Interviewer: The target is a bacterial plasmid stabilization protein: MTYAVQILPVAARAIRKLSPEAKRRVQAMIELLEDDPRPPAAKKLTARPEWRVRSGDYRLLYRIEDAVLTVTIVDAGHRREIYR

The starting nanobody, numbered sequentially, is: QVQLQESGGGLVQAGGSLRLSCTTSGFTSRLVTVSWFRQAPGEEREFVGAIVLVVERTYYADSVKGRFTISRDNAKNTFYLQMNSLKTEDTAVYYCAANVQFSKHVSNPGIYSYWGQGTQVTVSS

In silico complex, binder last:
């Protein structure tokens, strides 16, 4: 199954601030989620509706809506994205 | 609703250059991919190139690689197709297209929800 991937404006803004290398990793993660929103590397977060997938020092937070075959990227950034 | 409007088409001699513009309006903060396609009479629409905005990555058809360049003017929500070293085979109506959902299949016209009306490019020998 192929999922449509939507990217919230706040997540798109976060991605645009990343280095070129980080952008490539984020794109690869999004492409993976398009084919399988629950890859082995993904984790369901315990206190929130989102899932997380990582590549190197970077991660995506996203929601899955199976009924409409949609993944929504809600956040992206460095793994220790750091409050402050 | 996203609206797209192409401009900059015209007549140019082979070996010349032309820059097309695609001006976007409406819910443009939602755009994920902007692409260019072209269509000669009696042919299917052919992929020319695309820019995936969130990662700022460009893609080009083999037939135009090294001759065409896609760029963006963020201040005006305008995307450009710079066409250099034009050939008679580049004669076509050029369309810009856009999508608000990510797809790795950027060369597939079926993924794009929004299309401009097209601008004619004619390359004379």
């Amino acid at each position: 199954m192929t999922y449509a991937v939507q990217i919230l404006p706040v997540a798109a803004r976060a991605i645009r601030k990343l280095s070129p290398e980080a952008k490539r990793r984020v794109q690869a993660m999004i492409e993976l989620l398009e084919d399988d929103p629950r890859p082995p590397a993904a984790k369901k977060l315990t206190a929130r509706p989102e899932w997380r997938v990582r590549s190197g020092d970077y991660r995506l937070l996203y929601r899955i809506e199976d009924a409409v075959l949609t993944v929504t990227i809600v956040d992206a950034g460095h793994r220790r994205e750091i409050y402050r | 609703q996203v609206q797209l409007q192409e401009s900059g088409g015209g007549l140019v001699q082979a070996g010349g250059s032309l820059r097309l513009s695609c001006t976007t309006s409406g819910f443009t903060s939602r755009l994920v991919t902007v692409s260019w396609f072209r269509q000669a009479p009696g042919e299917e629409r052919e992929f020319v190139g695309a820019i995936v905005l969130v990662v700022e990555r460009t893609y080009y058809a083999d037939s135009v690689k090294g001759r065409f360049t896609i760029s963006r003017d963020n201040a005006k929500n305008t995307f450009y197709l710079q066409m250099n070293s034009l050939k008679t085979e580049d004669t076509a109506v050029y369309y810009c297209a856009a999508n608000v959902q990510f797809s790795k299949h950027v060369s597939n016209p079926g993924i794009y929800s929004y299309w401009g009306q097209g601008t004619q490019v004619t390359v004379s020998s």

Designer: Nothing here is measured; all structures and effects on binding are a model's predictions.

Interviewer: What does Y59Q, in the binder's CDR2, do in the first round?

Designer: It is predicted to be neutral, so the starting design remains the reference, the best so far on which each mutation is made. Y59 hydrogen-bonds to target Q27, while glutamine finds no lasting partner. Binder R57 gains a hydrogen bond to Q27, which may compensate, though it also settles against the target's like-charged R24.

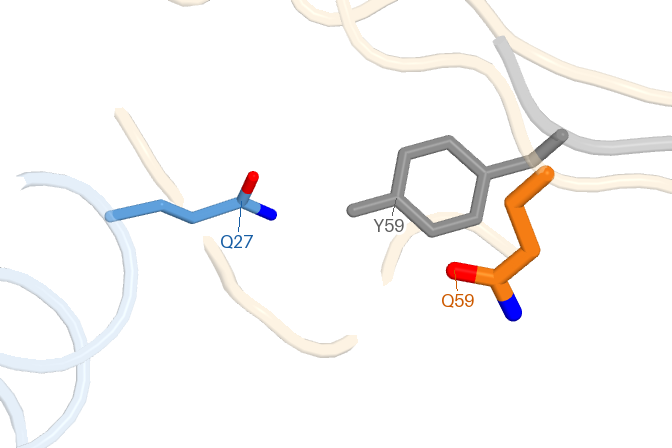
Y59Q beside target Q27, with the old side chain gray, the new one orange and target residues blue. Only one of the repeated predictions is pictured each time, with dashes for its possible hydrogen bonds; the text counts only contacts that most of the models share.

Interviewer: And V54K, in the same loop?

Designer: That is predicted to be strongly deleterious. V54 rests against A12 and I15 on a target helix, and with lysine the binder cannot be placed reliably. Burying a charge against these nonpolar residues is probably too costly.

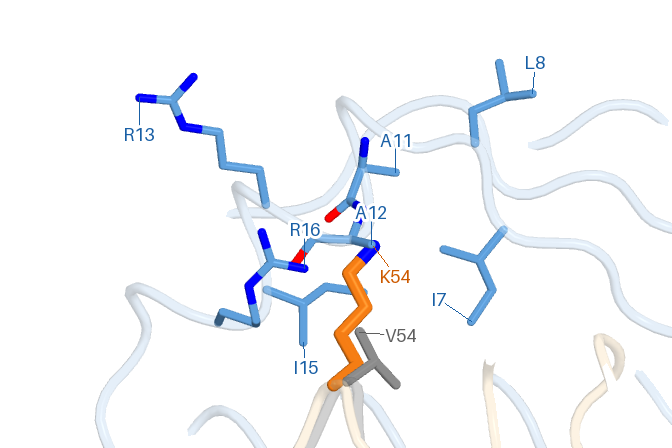
V54K laid onto the reference pose, near target A12, I15 and R16.

Interviewer: What about V100N in CDR3?

Designer: It ranks better and becomes the reference. Valine has no stable target contact, and asparagine only grazes target V5. Elsewhere, binder R57 gains a hydrogen bond to target Q27. The benefit may be indirect, since the local contacts hardly explain it.

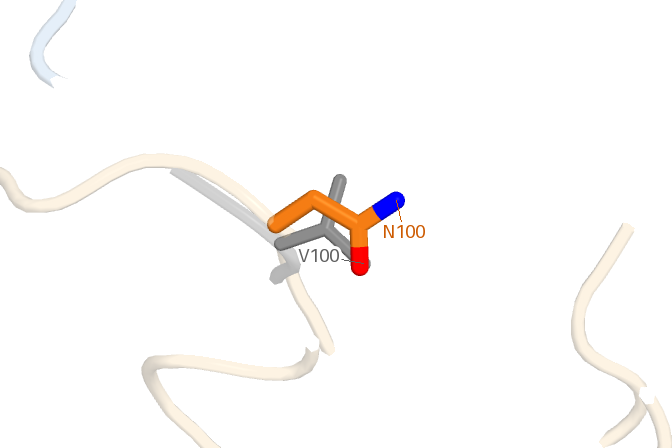
V100N, with no target residue close enough to be drawn.

Interviewer: How does Y59F fare?

Designer: It is expected to hurt. Phenylalanine keeps the ring but lacks the hydroxyl, so the hydrogen bond to target Q27 gives way to a glancing touch. Binder R57 already bonds to Q27 in this reference, so it may have no further compensation to offer.

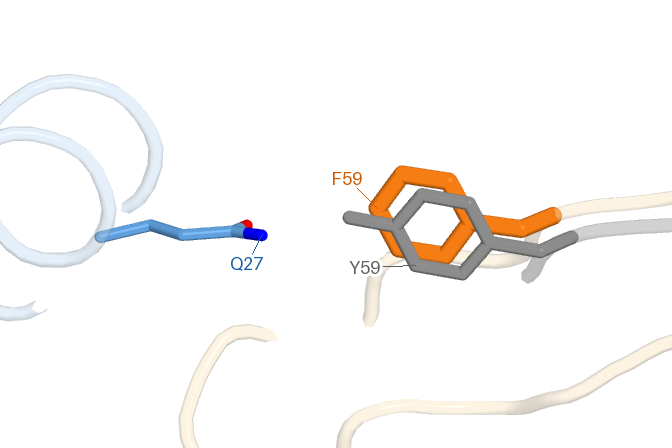
Y59F beside target Q27.

Interviewer: What happens with R30I in CDR1?

Designer: This mutation is predicted to be beneficial and is carried forward. Arginine lies against target P9, while isoleucine touches both P9 and the strand residue I7. A branched hydrocarbon seems to suit this nonpolar patch better than a long, charged side chain.

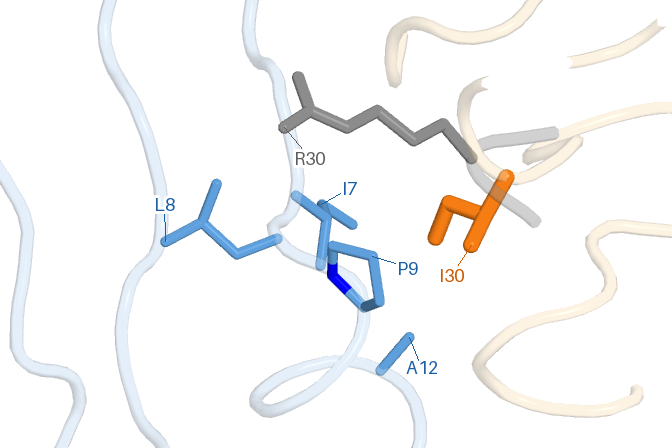
R30I with target I7, L8, P9 and A12.

Interviewer: And F102V in CDR3?

Designer: It ranks far worse. F102 makes a backbone-to-backbone hydrogen bond with target V5 and nestles among target V5, Q27, I30 and E31. Valine keeps that bond but packs against only I7 and I30 of the target, probably too small to fill the space between strand and helix. Binder Q101 picks up target A4, but binder I30 loses target I7, and R57 loses its bond to target Q27.

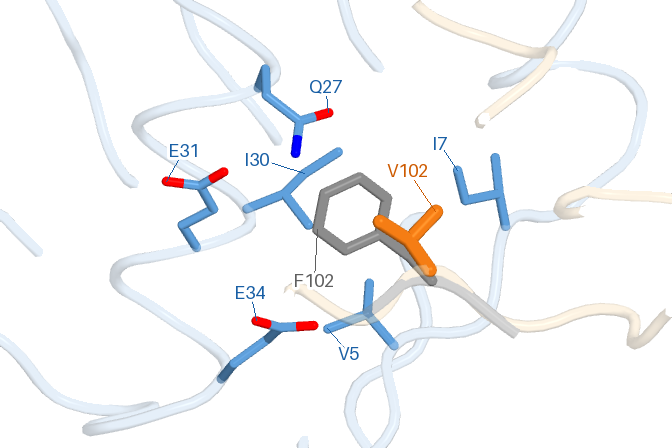
F102V among target V5, I7, Q27, I30 and E31.

Interviewer: What does I30E do on the binder?

Designer: It is predicted to be deleterious, so isoleucine stays. The packing against target I7 and P9 disappears, and glutamate forms nothing steady in its place. Those side chains offer a carboxylate no partner, which likely explains the drop.

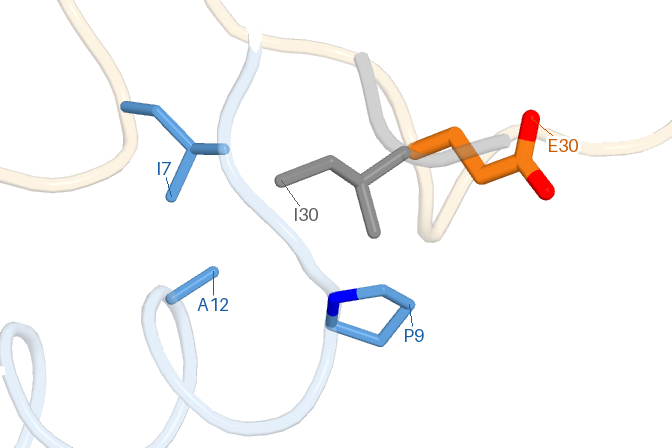
Binder I30E near target I7, P9 and A12.

Interviewer: How about S103F in CDR3?

Designer: That is expected to hurt badly. Serine hydrogen-bonds to target E34, whereas phenylalanine leans on target A4 instead. The new nonpolar contact appears to be a poor trade for a small hydroxyl paired with a carboxylate.

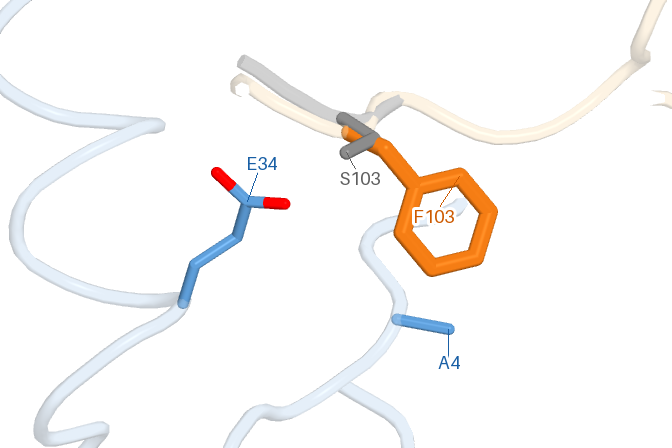
S103F with target A4 and E34.

Interviewer: Where does V54I rank?

Designer: About level with the reference, which keeps valine. Isoleucine retains target I15 and exchanges target A12 for I7. The site seems to tolerate a slightly larger hydrophobic residue without rewarding it.

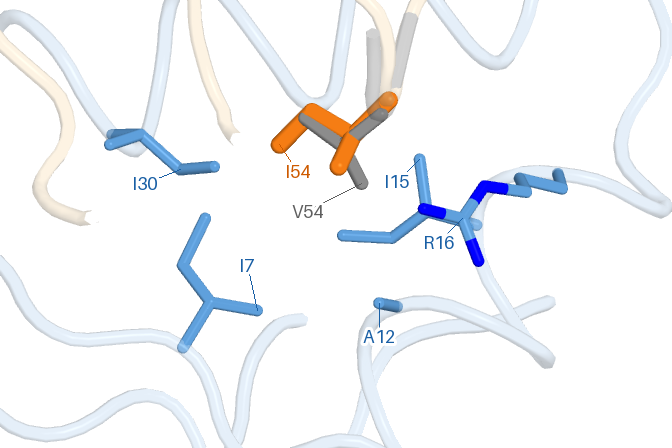
V54I near target I7, A12 and I15.

Interviewer: And V55K, next door?

Designer: It ranks far worse. V55 sits against target K23 and Q27, and the lysine variant has no dependable modelled placement. Repulsion from K23 is a plausible cause, as is the cost of taking a charge out of water.

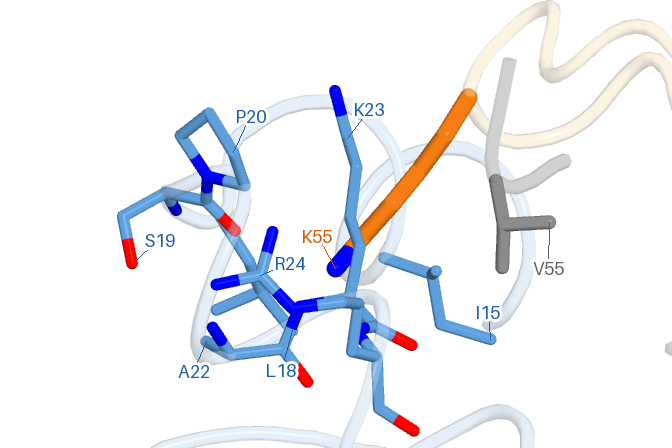
V55K laid onto the reference pose, near target I15, K23 and R24.

Interviewer: What about V55M?

Designer: It is predicted to be neutral and is not kept. Methionine preserves the contacts with target K23 and Q27 and also reaches I15. The cost of ordering its flexible chain may cancel the extra packing.

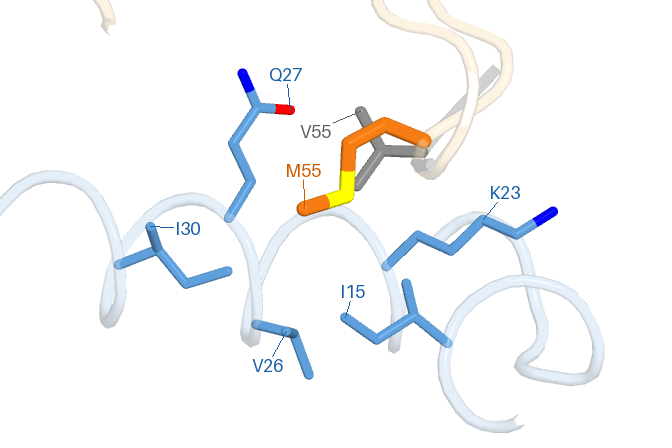
V55M with target I15, K23 and Q27.

Interviewer: And V55F?

Designer: This is expected to help, and it joins the reference. Beyond valine's contacts with K23 and Q27, the ring reaches target I15, V26 and I30. It plausibly fills a largely hydrophobic hollow among these helical residues, with less flexibility to give up than methionine.

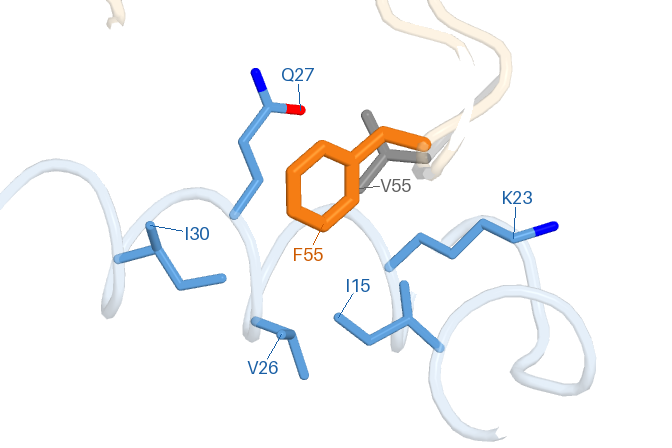
V55F among target I15, K23, V26, Q27 and I30.

Interviewer: How does F55E compare?

Designer: It is predicted to be highly deleterious. The ring that spans the hollow is gone, and no trustworthy bound arrangement emerges, even though target K23 could offer an opposite charge. Taken with lysine, this suggests that the site rejects charge of either sign.

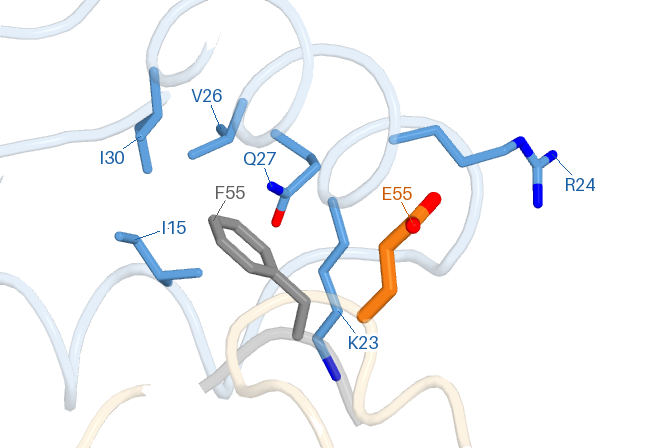
F55E among target I15, K23, V26, Q27 and I30.

Interviewer: What does S103P do?

Designer: It ranks much worse. Proline cannot donate a hydrogen bond and merely brushes target E34. Binder K104 shifts its packing from target E31 to E34, and binder I30 loses target I7. Besides removing serine's bond, proline's rigid backbone may distort the loop.

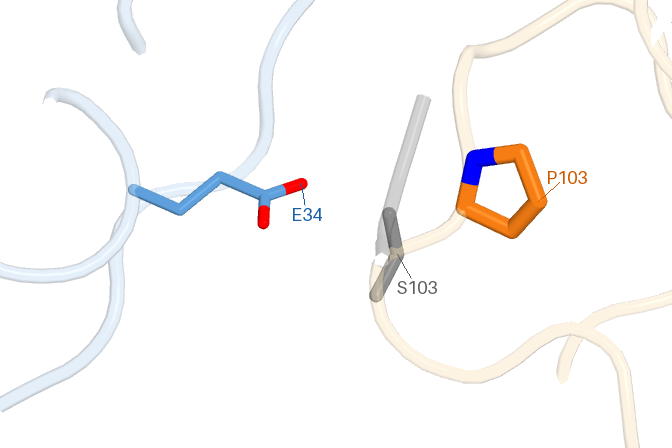
S103P beside target E34.

Interviewer: And S103D?

Designer: It is expected to hurt severely. Aspartate replaces the hydrogen bond with a negative charge close to target E34, so repulsion is likely. Binder F102 and K104 gain packing on E34, but binder I30 loses both target I7 and P9, suggesting a disturbance that reaches CDR1.

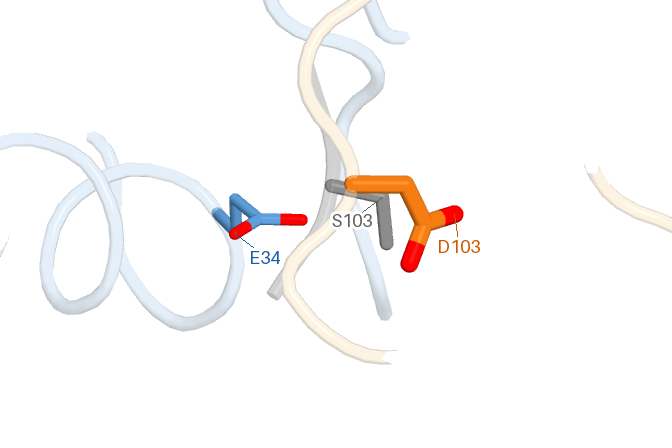
S103D beside target E34.

Interviewer: How does the round with Y59L go?

Designer: It ranks worse. Leucine cannot reproduce tyrosine's hydrogen bond to target Q27 and makes no persistent contact. Together with the phenylalanine result, this points to the hydroxyl as the useful part of Y59.

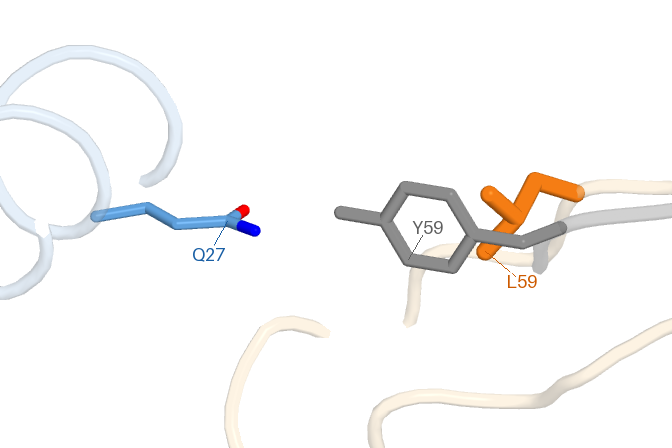
Y59L beside target Q27.

Interviewer: What about K104M in CDR3?

Designer: That is predicted to be strongly deleterious. Methionine keeps lysine's packing on target E31 and its backbone hydrogen bond to E34, but loses the salt bridge with D35. Binder F102 also gains target E34, while binder I30 loses target I7. Lysine and methionine are similar in shape, so the missing positive charge on this acidic stretch is the likeliest cause.

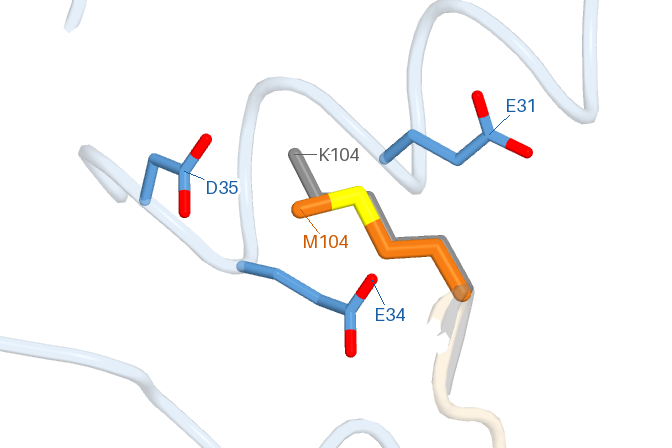
K104M with target E31, E34 and D35.

Interviewer: And F55T?

Designer: It is expected to make little difference, so F55 stays. Threonine gives up target I15, V26 and I30, but still touches K23 and Q27 and adds a hydrogen bond to Q27. Binder R57 trades its own bond to Q27 for packing there and a salt bridge with target E31. These polar gains may offset the lost ring, so bulk is apparently not the only solution here.

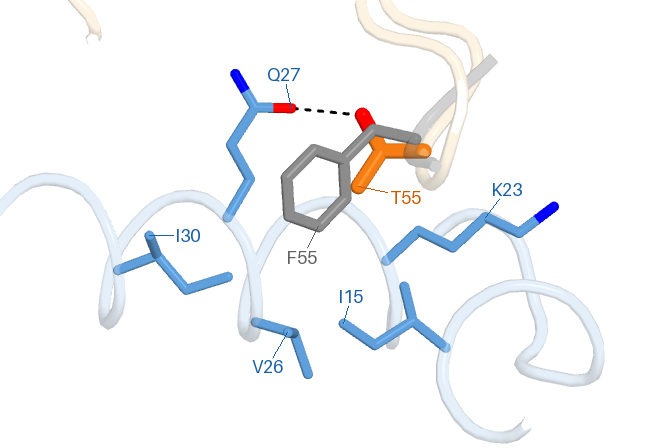
F55T among target I15, K23, V26, Q27 and I30.

Interviewer: What does Q101I do in CDR3?

Designer: It is predicted to be neutral, leaving the reference unchanged. Glutamine lies against target Q6, and isoleucine spreads along the strand over A4, V5 and Q6. The contacts do not explain why that wider coverage brings no gain.

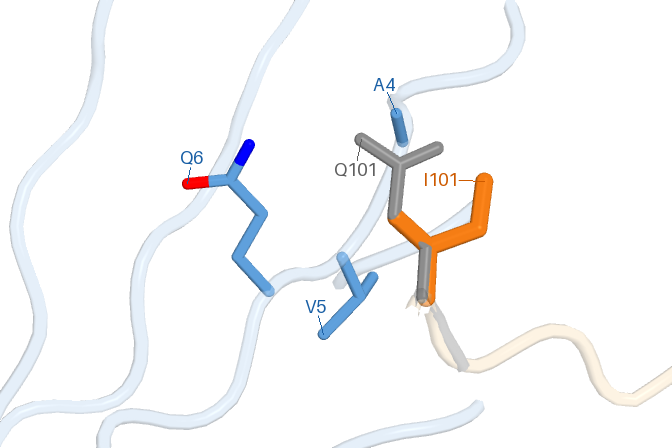
Q101I along target A4, V5 and Q6.

Interviewer: Which design is best overall?

Designer: The one carrying R30I/V55F/V100N, which ranks far better than the start and has a confidently predicted interface: QVQLQESGGGLVQAGGSLRLSCTTSGFTSILVTVSWFRQAPGEEREFVGAIVLVFERTYYADSVKGRFTISRDNAKNTFYLQMNSLKTEDTAVYYCAANNQFSKHVSNPGIYSYWGQGTQVTVSS

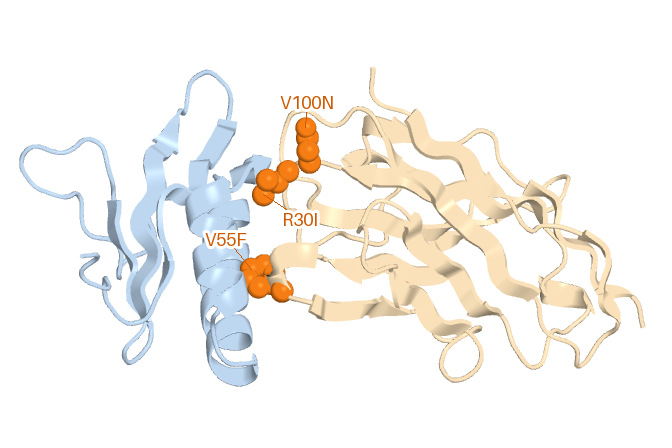
The final complex, with the target pale blue, the binder pale orange and the side chains of R30I/V55F/V100N as orange spheres.

Interviewer: So what does this target want from a binder?

Designer: The predictions favor hydrophobic packing bordered by specific polar partners. In CDR3, that means a large aromatic at 102 between the target's strand and helix, a small hydrogen-bond donor at 103 for target E34, and a positive charge at 104 for target D35. Asparagine is preferred over valine at 100, for unclear reasons.

In the other loops, they favor a hydrophobic residue at binder position 30 against target I7 and P9, valine or isoleucine at 54, and an uncharged residue at 55, where phenylalanine and threonine rank about equally. Tyrosine at 59 is worth keeping for its bond to target Q27. Binder R57 also bonds to Q27 and E56 forms a salt bridge with target K23, though no mutation tests either.

The predictions argue against charges like those tried at binder positions 30, 54 and 55, a smaller residue at 102, a bulky, rigid or acidic one at 103, and removing the charge at 104.